Designing a helical minibinder against a bacterial Trm112 family protein

The chemical problem at this site was to cover exposed hydrophobic side chains while accommodating the charged groups and loop backbone among them. The target was a bacterial Trm112 family protein, and the binder was a 75-residue minibinder that faced it with two helices. Structures and binding effects alike were computed, so however reasonable they look, none is a measurement.

Target sequence: MVSQELLDLLACPSCKGDLEYDATKDTLTCYNRHCPKCGMPVDESGTCQDSECGAQSNSFVGLCYRVEDDIPIMLIYEAEKIPLTS

Starting binder: SIKEIIIELTELLQAIHAKGESIDPEKIEKAVSDYHEFLIFIRDNIKSGKWNDEVKEEAKEKGDELEEEFKELLS

Co-folded model of the target and the binder:
């Protein structure tokens, strides 16, 4: 189980937002809006803020990071994209 | 702060991954491994009750060294 002291050192590596820890699933999830193509943050119009991506979307994803042996794997490119519906 | 260092390291790893083909795969693998070892260092010191000011300063030094390593891969 990840300690609170370690959890306090973490933020979503994409948007720097808050993470929700699920000790049963061993996951850390950010529910802020991210680009469904690349996982980087989006602007108000739904355009990915990453200059190499630039995708425009009207549906977005959260990012779910796995924990292995109580080590958070905070890598955007390995995160599971979670549909953000309603 | 250590939180800011961790955030910056992961941003750098994302940039390294995005460049992929232009970076030596062995150096990418080492960078990811070094990042995991850094987190293991933090976890182990917290778990053992040794996460004090002296160890936190050591962690900042390790993080700064990794930041330089990662920036060099991107240069």
């Amino acid at each position: 189980m990840v300690s609170q002291e370690l959890l306090d050192l973490l933020a979503c590596p994409s948007c720097k937002g808050d993470l929700e820890y699920d000790a049963t699933k061993d996951t850390l999830t950010c529910y802020n809006r991210h680009c469904p193509k690349c996982g980087m943050p989006v602007d108000e119009s739904g355009t990915c803020q990453d200059s190499e991506c630039g995708a425009q979307s009207n549906s977005f994803v959260g990012l779910c990071y796995r924990v292995e042996d109580d080590i958070p794997i905070m890598l955007i490119y390995e995160a599971e994209k979670i549909p953000l519906t309603s | 702060s250590i939180k800011e260092i961790i955030i910056e390291l992961t941003e750098l790893l994302q940039a390294i991954h995005a460049k992929g083909e232009s970076i030596d795969p062995e150096k990418i693998e080492k960078a990811v491994s070094d990042y995991h070892e850094f987190l293991i260092f933090i976890r182990d010191n917290i778990k053992s009750g040794k996460w004090n000011d002296e160890v936190k300063e050591e962690a900042k030094e390790k993080g700064d060294e990794l930041e330089e390593e990662f920036k060099e891969l991107l240069s």

Each step mutated the best binder so far, called the template, and was compared with it.

Step 1. Lys3→Tyr/Ile7→Phe made predicted affinity much lower, and the starting design remained the template. On the binder's first helix, Tyr3 extended the lysine's contact with target Leu9 to Leu10 and Ala11, while Phe7 kept target Lys16 and traded Ala11 for Pro13. The two rings may have been too bulky together, though neither was tested alone.

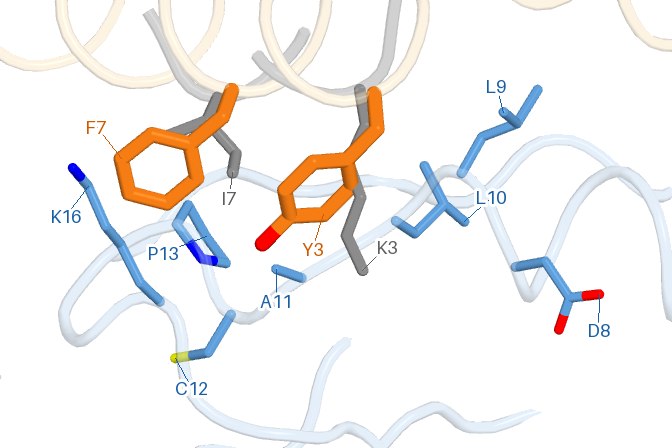
Lys3→Tyr/Ile7→Phe near target Leu9, Ala11, Pro13 and Lys16, with old side chains gray, new ones orange and target residues blue. Only one of the repeated predictions is pictured each time, with dashes for its possible hydrogen bonds; the text follows the consensus of the predictions, so the two can differ.

Step 2. With Leu39→Met, on the second helix, predicted affinity rose, and this design became the template. The leucine had rested against target Ile71, whereas methionine only grazed Leu6, Leu10 and Ile71. Binder Glu11 also lost its salt bridge to target Lys16, and binder His36 left target Ile73. These contacts did not explain the gain, although a flexible side chain may have settled more easily here.

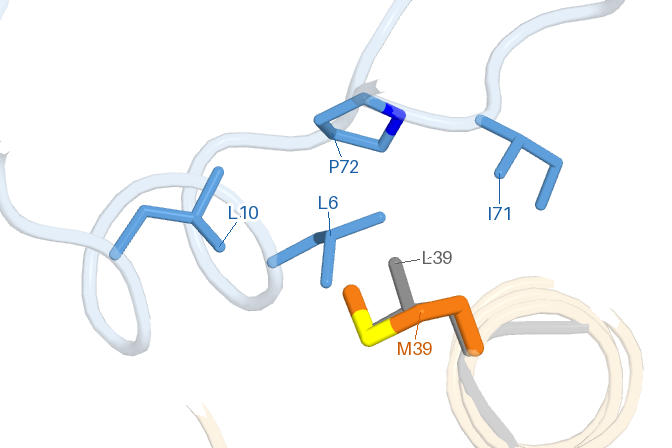
Leu39→Met beside target Leu6, Leu10 and Ile71.

Step 3. Thr10→Asn/His17→Val scored below the template and was dropped. Position 10 shifted from target Met74 to Pro13, and Val17 lay against target Tyr77 as the histidine had. Binder Glu11 regained its salt bridge, but binder Gln14 lost a hydrogen bond to the Tyr77 backbone. The cost could not be assigned to either mutation.

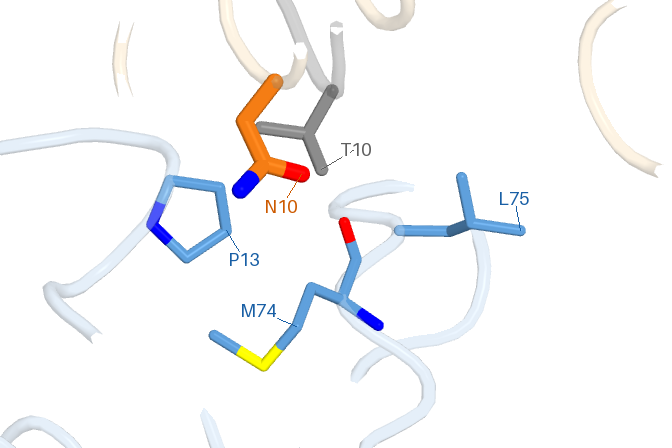
Thr10→Asn near target Pro13, Met74 and Leu75.

Step 4. Predicted affinity was higher with Thr10→Glu/Glu11→Val, and both mutations joined Met39 in the new template. Where threonine had touched target Met74, the longer glutamate spanned Pro13 and Met74, presumably using its methylene groups. Val11 only brushed Pro13, and the old glutamate's contacts had also been faint. The gain came despite a lost salt bridge between binder Lys47 and target Asp70.

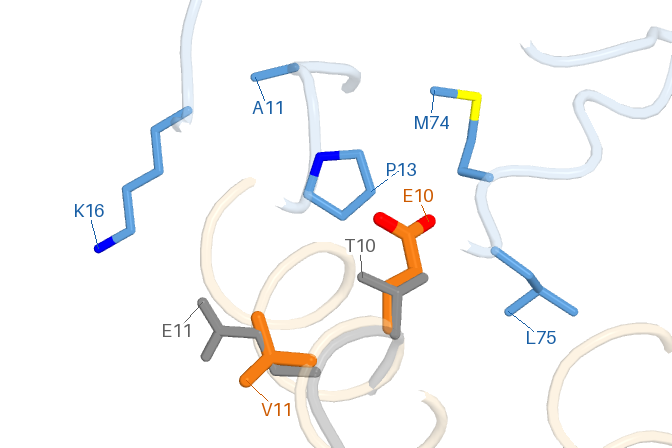
Thr10→Glu/Glu11→Val facing target Pro13, Lys16 and Met74.

Step 5. Gln14→Asn sent predicted affinity sharply down and was discarded. Glutamine had lain against target Ile76 and Tyr77, hydrogen-bonding to the Tyr77 backbone. Asparagine, one methylene shorter, contacted Leu75 and Ile76 and bonded to the Ile76 backbone instead. Binder Glu10, Tyr35 and Arg43 each lost a contact, suggesting that the shorter reach disturbed the wider interface.

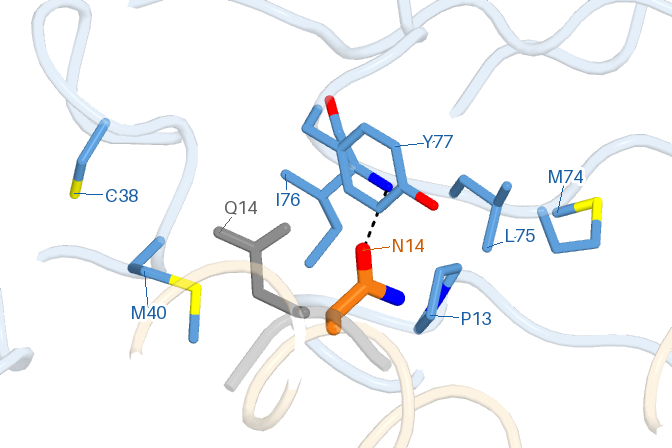
Gln14→Asn beside target Leu75, Ile76 and Tyr77.

Step 6. Gln14→Tyr left predicted affinity essentially unchanged, so the template kept glutamine. Tyrosine gave up target Tyr77, including the hydrogen bond, and lay against Met40 and Ile76. Its broad ring may have made up in packing what it lost in polar contact.

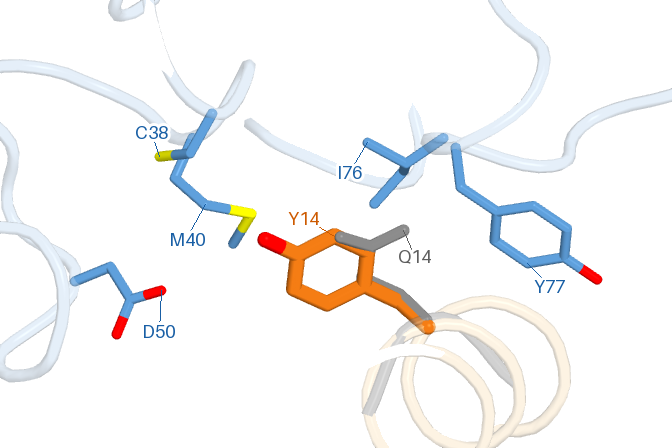
Gln14→Tyr among target Met40, Ile76 and Tyr77.

Step 7. Glu10→Phe scored far below the template. The ring met the same target residues as glutamate, Pro13 and Met74, but binder Tyr35, Arg43 and Trp51 lost their respective contacts with target Leu75, Leu6 and Leu9. Its bulk may have shifted the binder, and glutamate stayed.

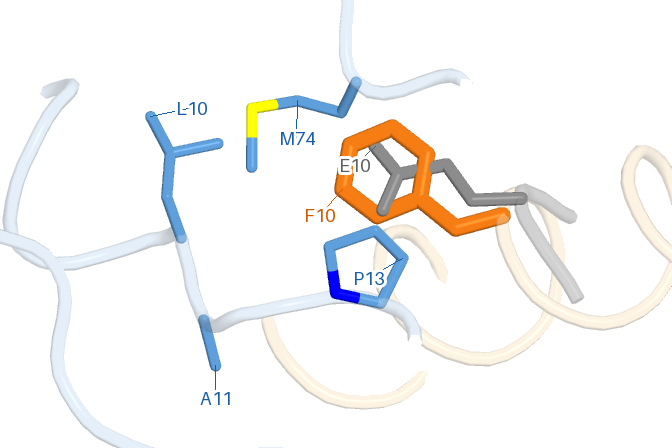
Glu10→Phe against target Pro13 and Met74.

Step 8. Predicted affinity also fell steeply with Glu10→Asp, which was not kept. Aspartate preserved the charge and still touched target Pro13 and Met74, so the contacts offered no clear cause. Its shorter chain may have held the carboxylate too near this nonpolar surface.

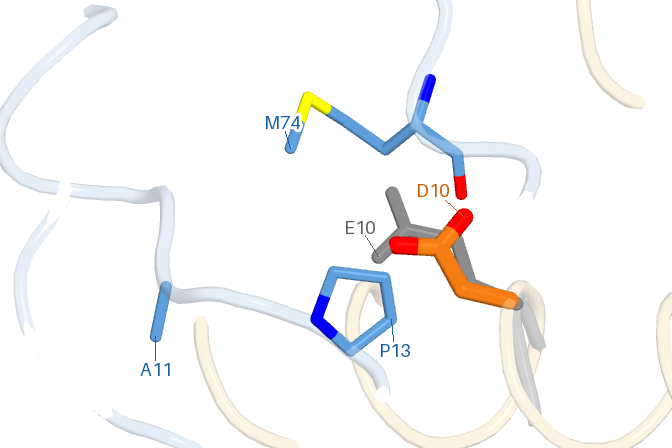
Glu10→Asp near target Pro13 and Met74.

Step 9. Glu10→Asp/Ile46→His gave much lower predicted affinity, leaving the template as it was. Asp10 retained target Pro13 and Met74, and His46 took over the isoleucine's contacts with target Glu5 and Leu6. New polar links, from binder Tyr35 to the target Met74 backbone and from binder Lys47 to target Asp70, did not rescue the design. Since Asp10 alone was very costly, the histidine's effect remained unclear.

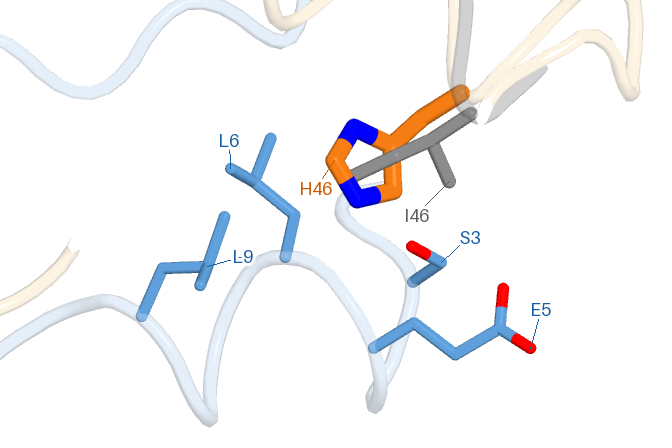
Ile46→His beside target Glu5 and Leu6.

Step 10. The reversion Glu10→Thr scored well below the template and was set aside. Threonine touched target Pro13 and Met74 just as glutamate did, so contacts alone did not account for the large drop. Because binder Val11 was still present, the result pointed to Glu10 as the likely source of the gain in step 4.

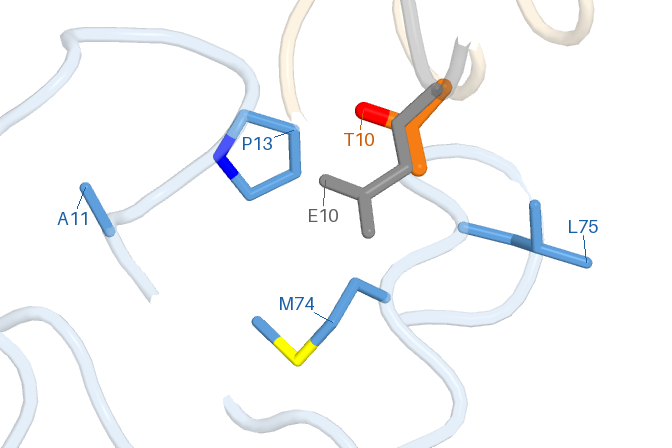
Glu10→Thr facing target Pro13 and Met74.

Step 11. With Gln14→Ile, predicted affinity was lower, and glutamine was retained. Isoleucine still contacted target Ile76 and Tyr77, but its side chain could not hydrogen-bond, and binder Tyr35 left target Leu75. Unlike tyrosine, it did not reach target Met40, which may be why the lost bond went uncompensated.

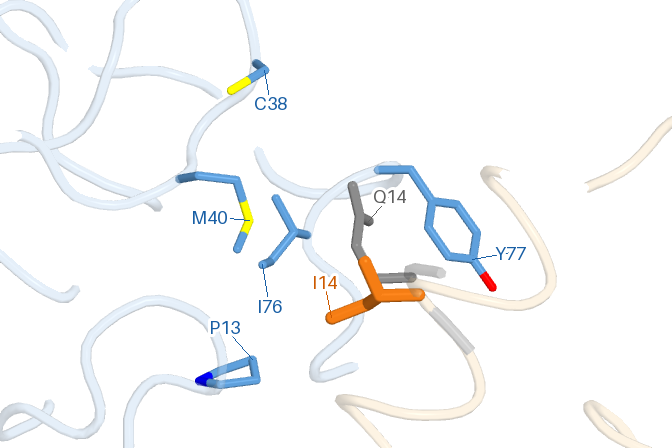
Gln14→Ile near target Met40, Ile76 and Tyr77.

Step 12. Ile40→Phe lowered predicted affinity and was not adopted. Both side chains sat against target Ile71, and the salt bridge from binder Lys47 to target Asp70 returned. The ring found no additional partner and perhaps fitted less well, but the contacts left the cause open.

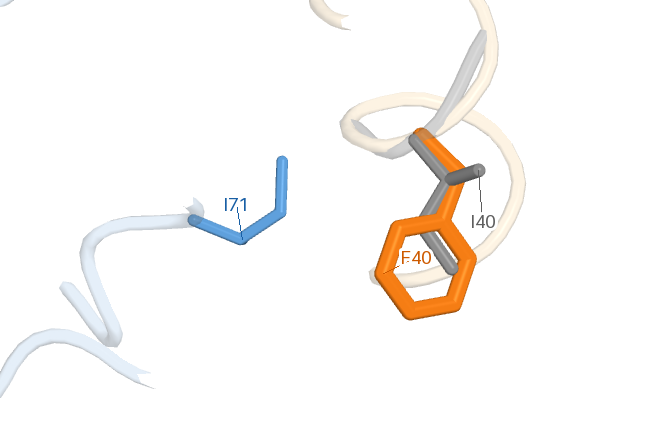
Ile40→Phe against target Ile71.

Step 13. Lys3→Phe/Gln14→Asp scored below the template, which stood. Phe3 spread from target Leu9 to Leu10 and Ala11, while binder Trp51 lost Leu9. Asp14 kept only target Ile76, losing both the packing and the hydrogen bond at Tyr77. Either mutation could have been responsible.

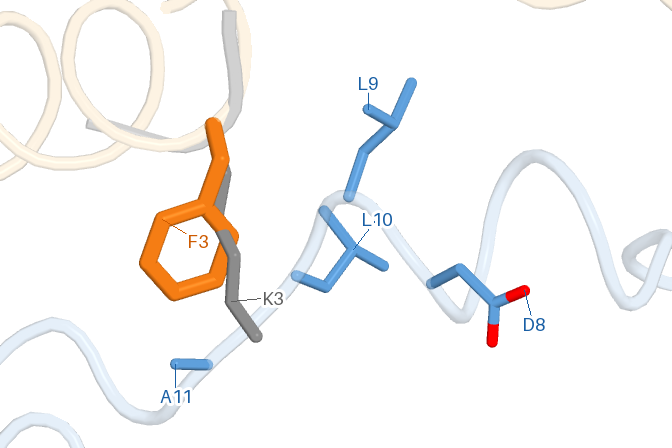
Lys3→Phe beside target Leu9, Leu10 and Ala11.

Step 14. Predicted affinity fell with Leu13→Ile/Arg43→Tyr, and neither was carried forward. Ile13 kept target Leu75 and added Tyr77. Arginine had contacted target Leu6 and Ile71 and hydrogen-bonded to the Asp69 backbone; tyrosine kept Ile71 but otherwise turned to Asp70, with which it formed a hydrogen bond. Removing a positive charge beside two aspartates may have hurt, though it was not tested separately.

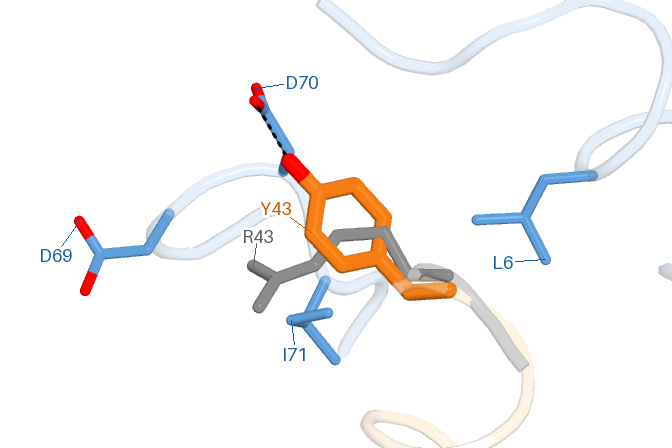
Arg43→Tyr among target Leu6, Asp69, Asp70 and Ile71.

Step 15. Ile46→Lys caused a large fall in predicted affinity, so isoleucine stayed. Lysine remained next to target Glu5, without forming a salt bridge, and exchanged Leu6 for Leu9, which binder Trp51 no longer touched. Nonpolar cover for Leu6 apparently mattered more than an opposite charge near Glu5.

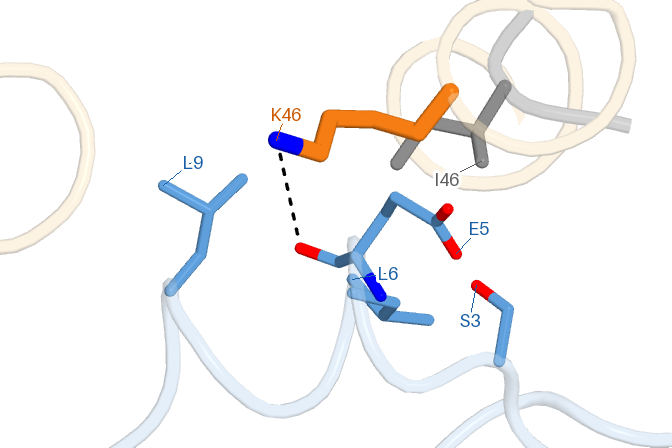
Ile46→Lys near target Glu5, Leu6 and Leu9.

Step 16. Ile7→Val/Glu10→Leu had lower predicted affinity than the template and was passed over. Val7 settled against target Lys16, which isoleucine had only skimmed. Leu10 added target Leu75 to Pro13 and Met74, while binder Tyr35 lost Leu75. The leucine may simply have displaced an existing contact, although Val7 could have shared the blame.

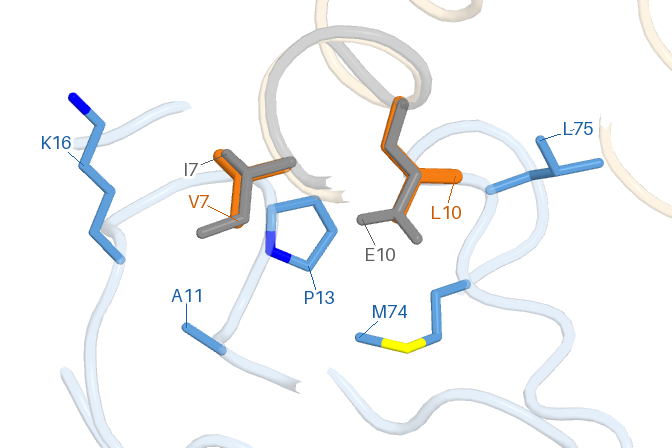
Ile7→Val/Glu10→Leu facing target Pro13, Lys16, Met74 and Leu75.

Step 17. Lys3→Pro/Glu10→Ile scored far below the template and was dropped. Pro3 kept the lysine's contact with target Leu9. Ile10 retained target Pro13 and Met74 and reached Leu75, which binder Tyr35 again lost. Branching at position 10 or proline's rigid backbone could each have contributed.

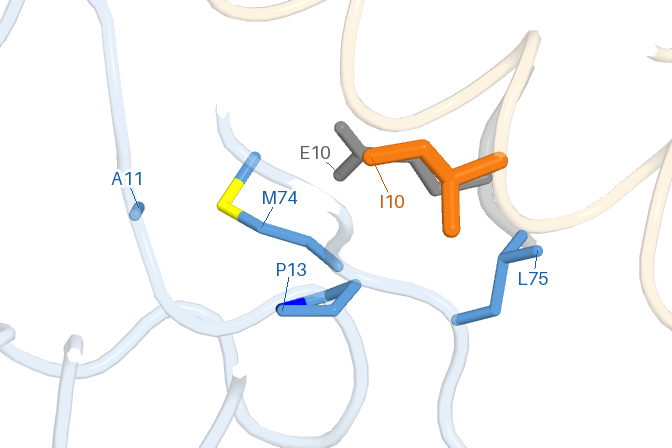
Glu10→Ile beside target Pro13, Met74 and Leu75.

The best design was the template from step 4, carrying Thr10→Glu/Glu11→Val/Leu39→Met. Its predicted affinity was much higher than that of the starting binder, and its interface was modelled with confidence.

Final binder: SIKEIIIELEVLLQAIHAKGESIDPEKIEKAVSDYHEFMIFIRDNIKSGKWNDEVKEEAKEKGDELEEEFKELLS

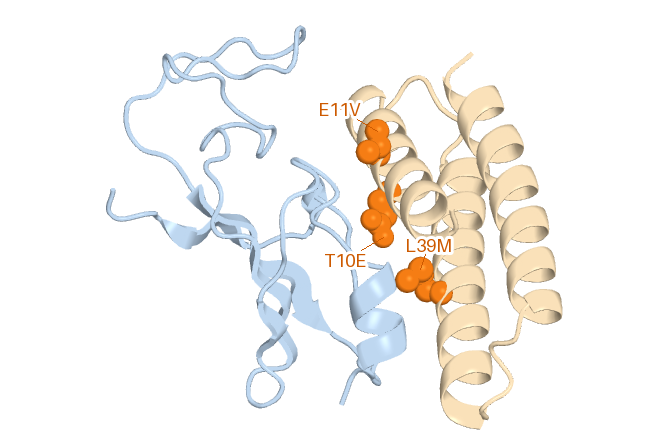
The final complex, with the target pale blue, the binder pale orange and side chains that differ from the start as orange spheres.

On the binder's first helix, the predictions favored glutamate at position 10, across target Pro13 and Met74; aspartate, threonine and phenylalanine all did far worse. Position 14 suited a side chain with reach, either glutamine bonding to the target Tyr77 backbone or tyrosine lying against target Met40. On the second helix, they favored flexible methionine at 39 and aliphatic isoleucines at 40 and 46, against target Ile71 and Leu6 respectively, with Arg43 retained at the target Asp69 backbone. Binder Ile2, Lys3 and Trp51 covered target Leu9, binder Leu13 and Tyr35 covered target Leu75, and binder His17 met target Tyr77.

The predictions argued against shortening the side chains at 10 or 14, placing phenylalanine at 40 or lysine at 46, and, less certainly, putting a ring at 3. Extra contacts and salt bridges were poor guides by themselves, since both appeared in designs with lower predicted affinity.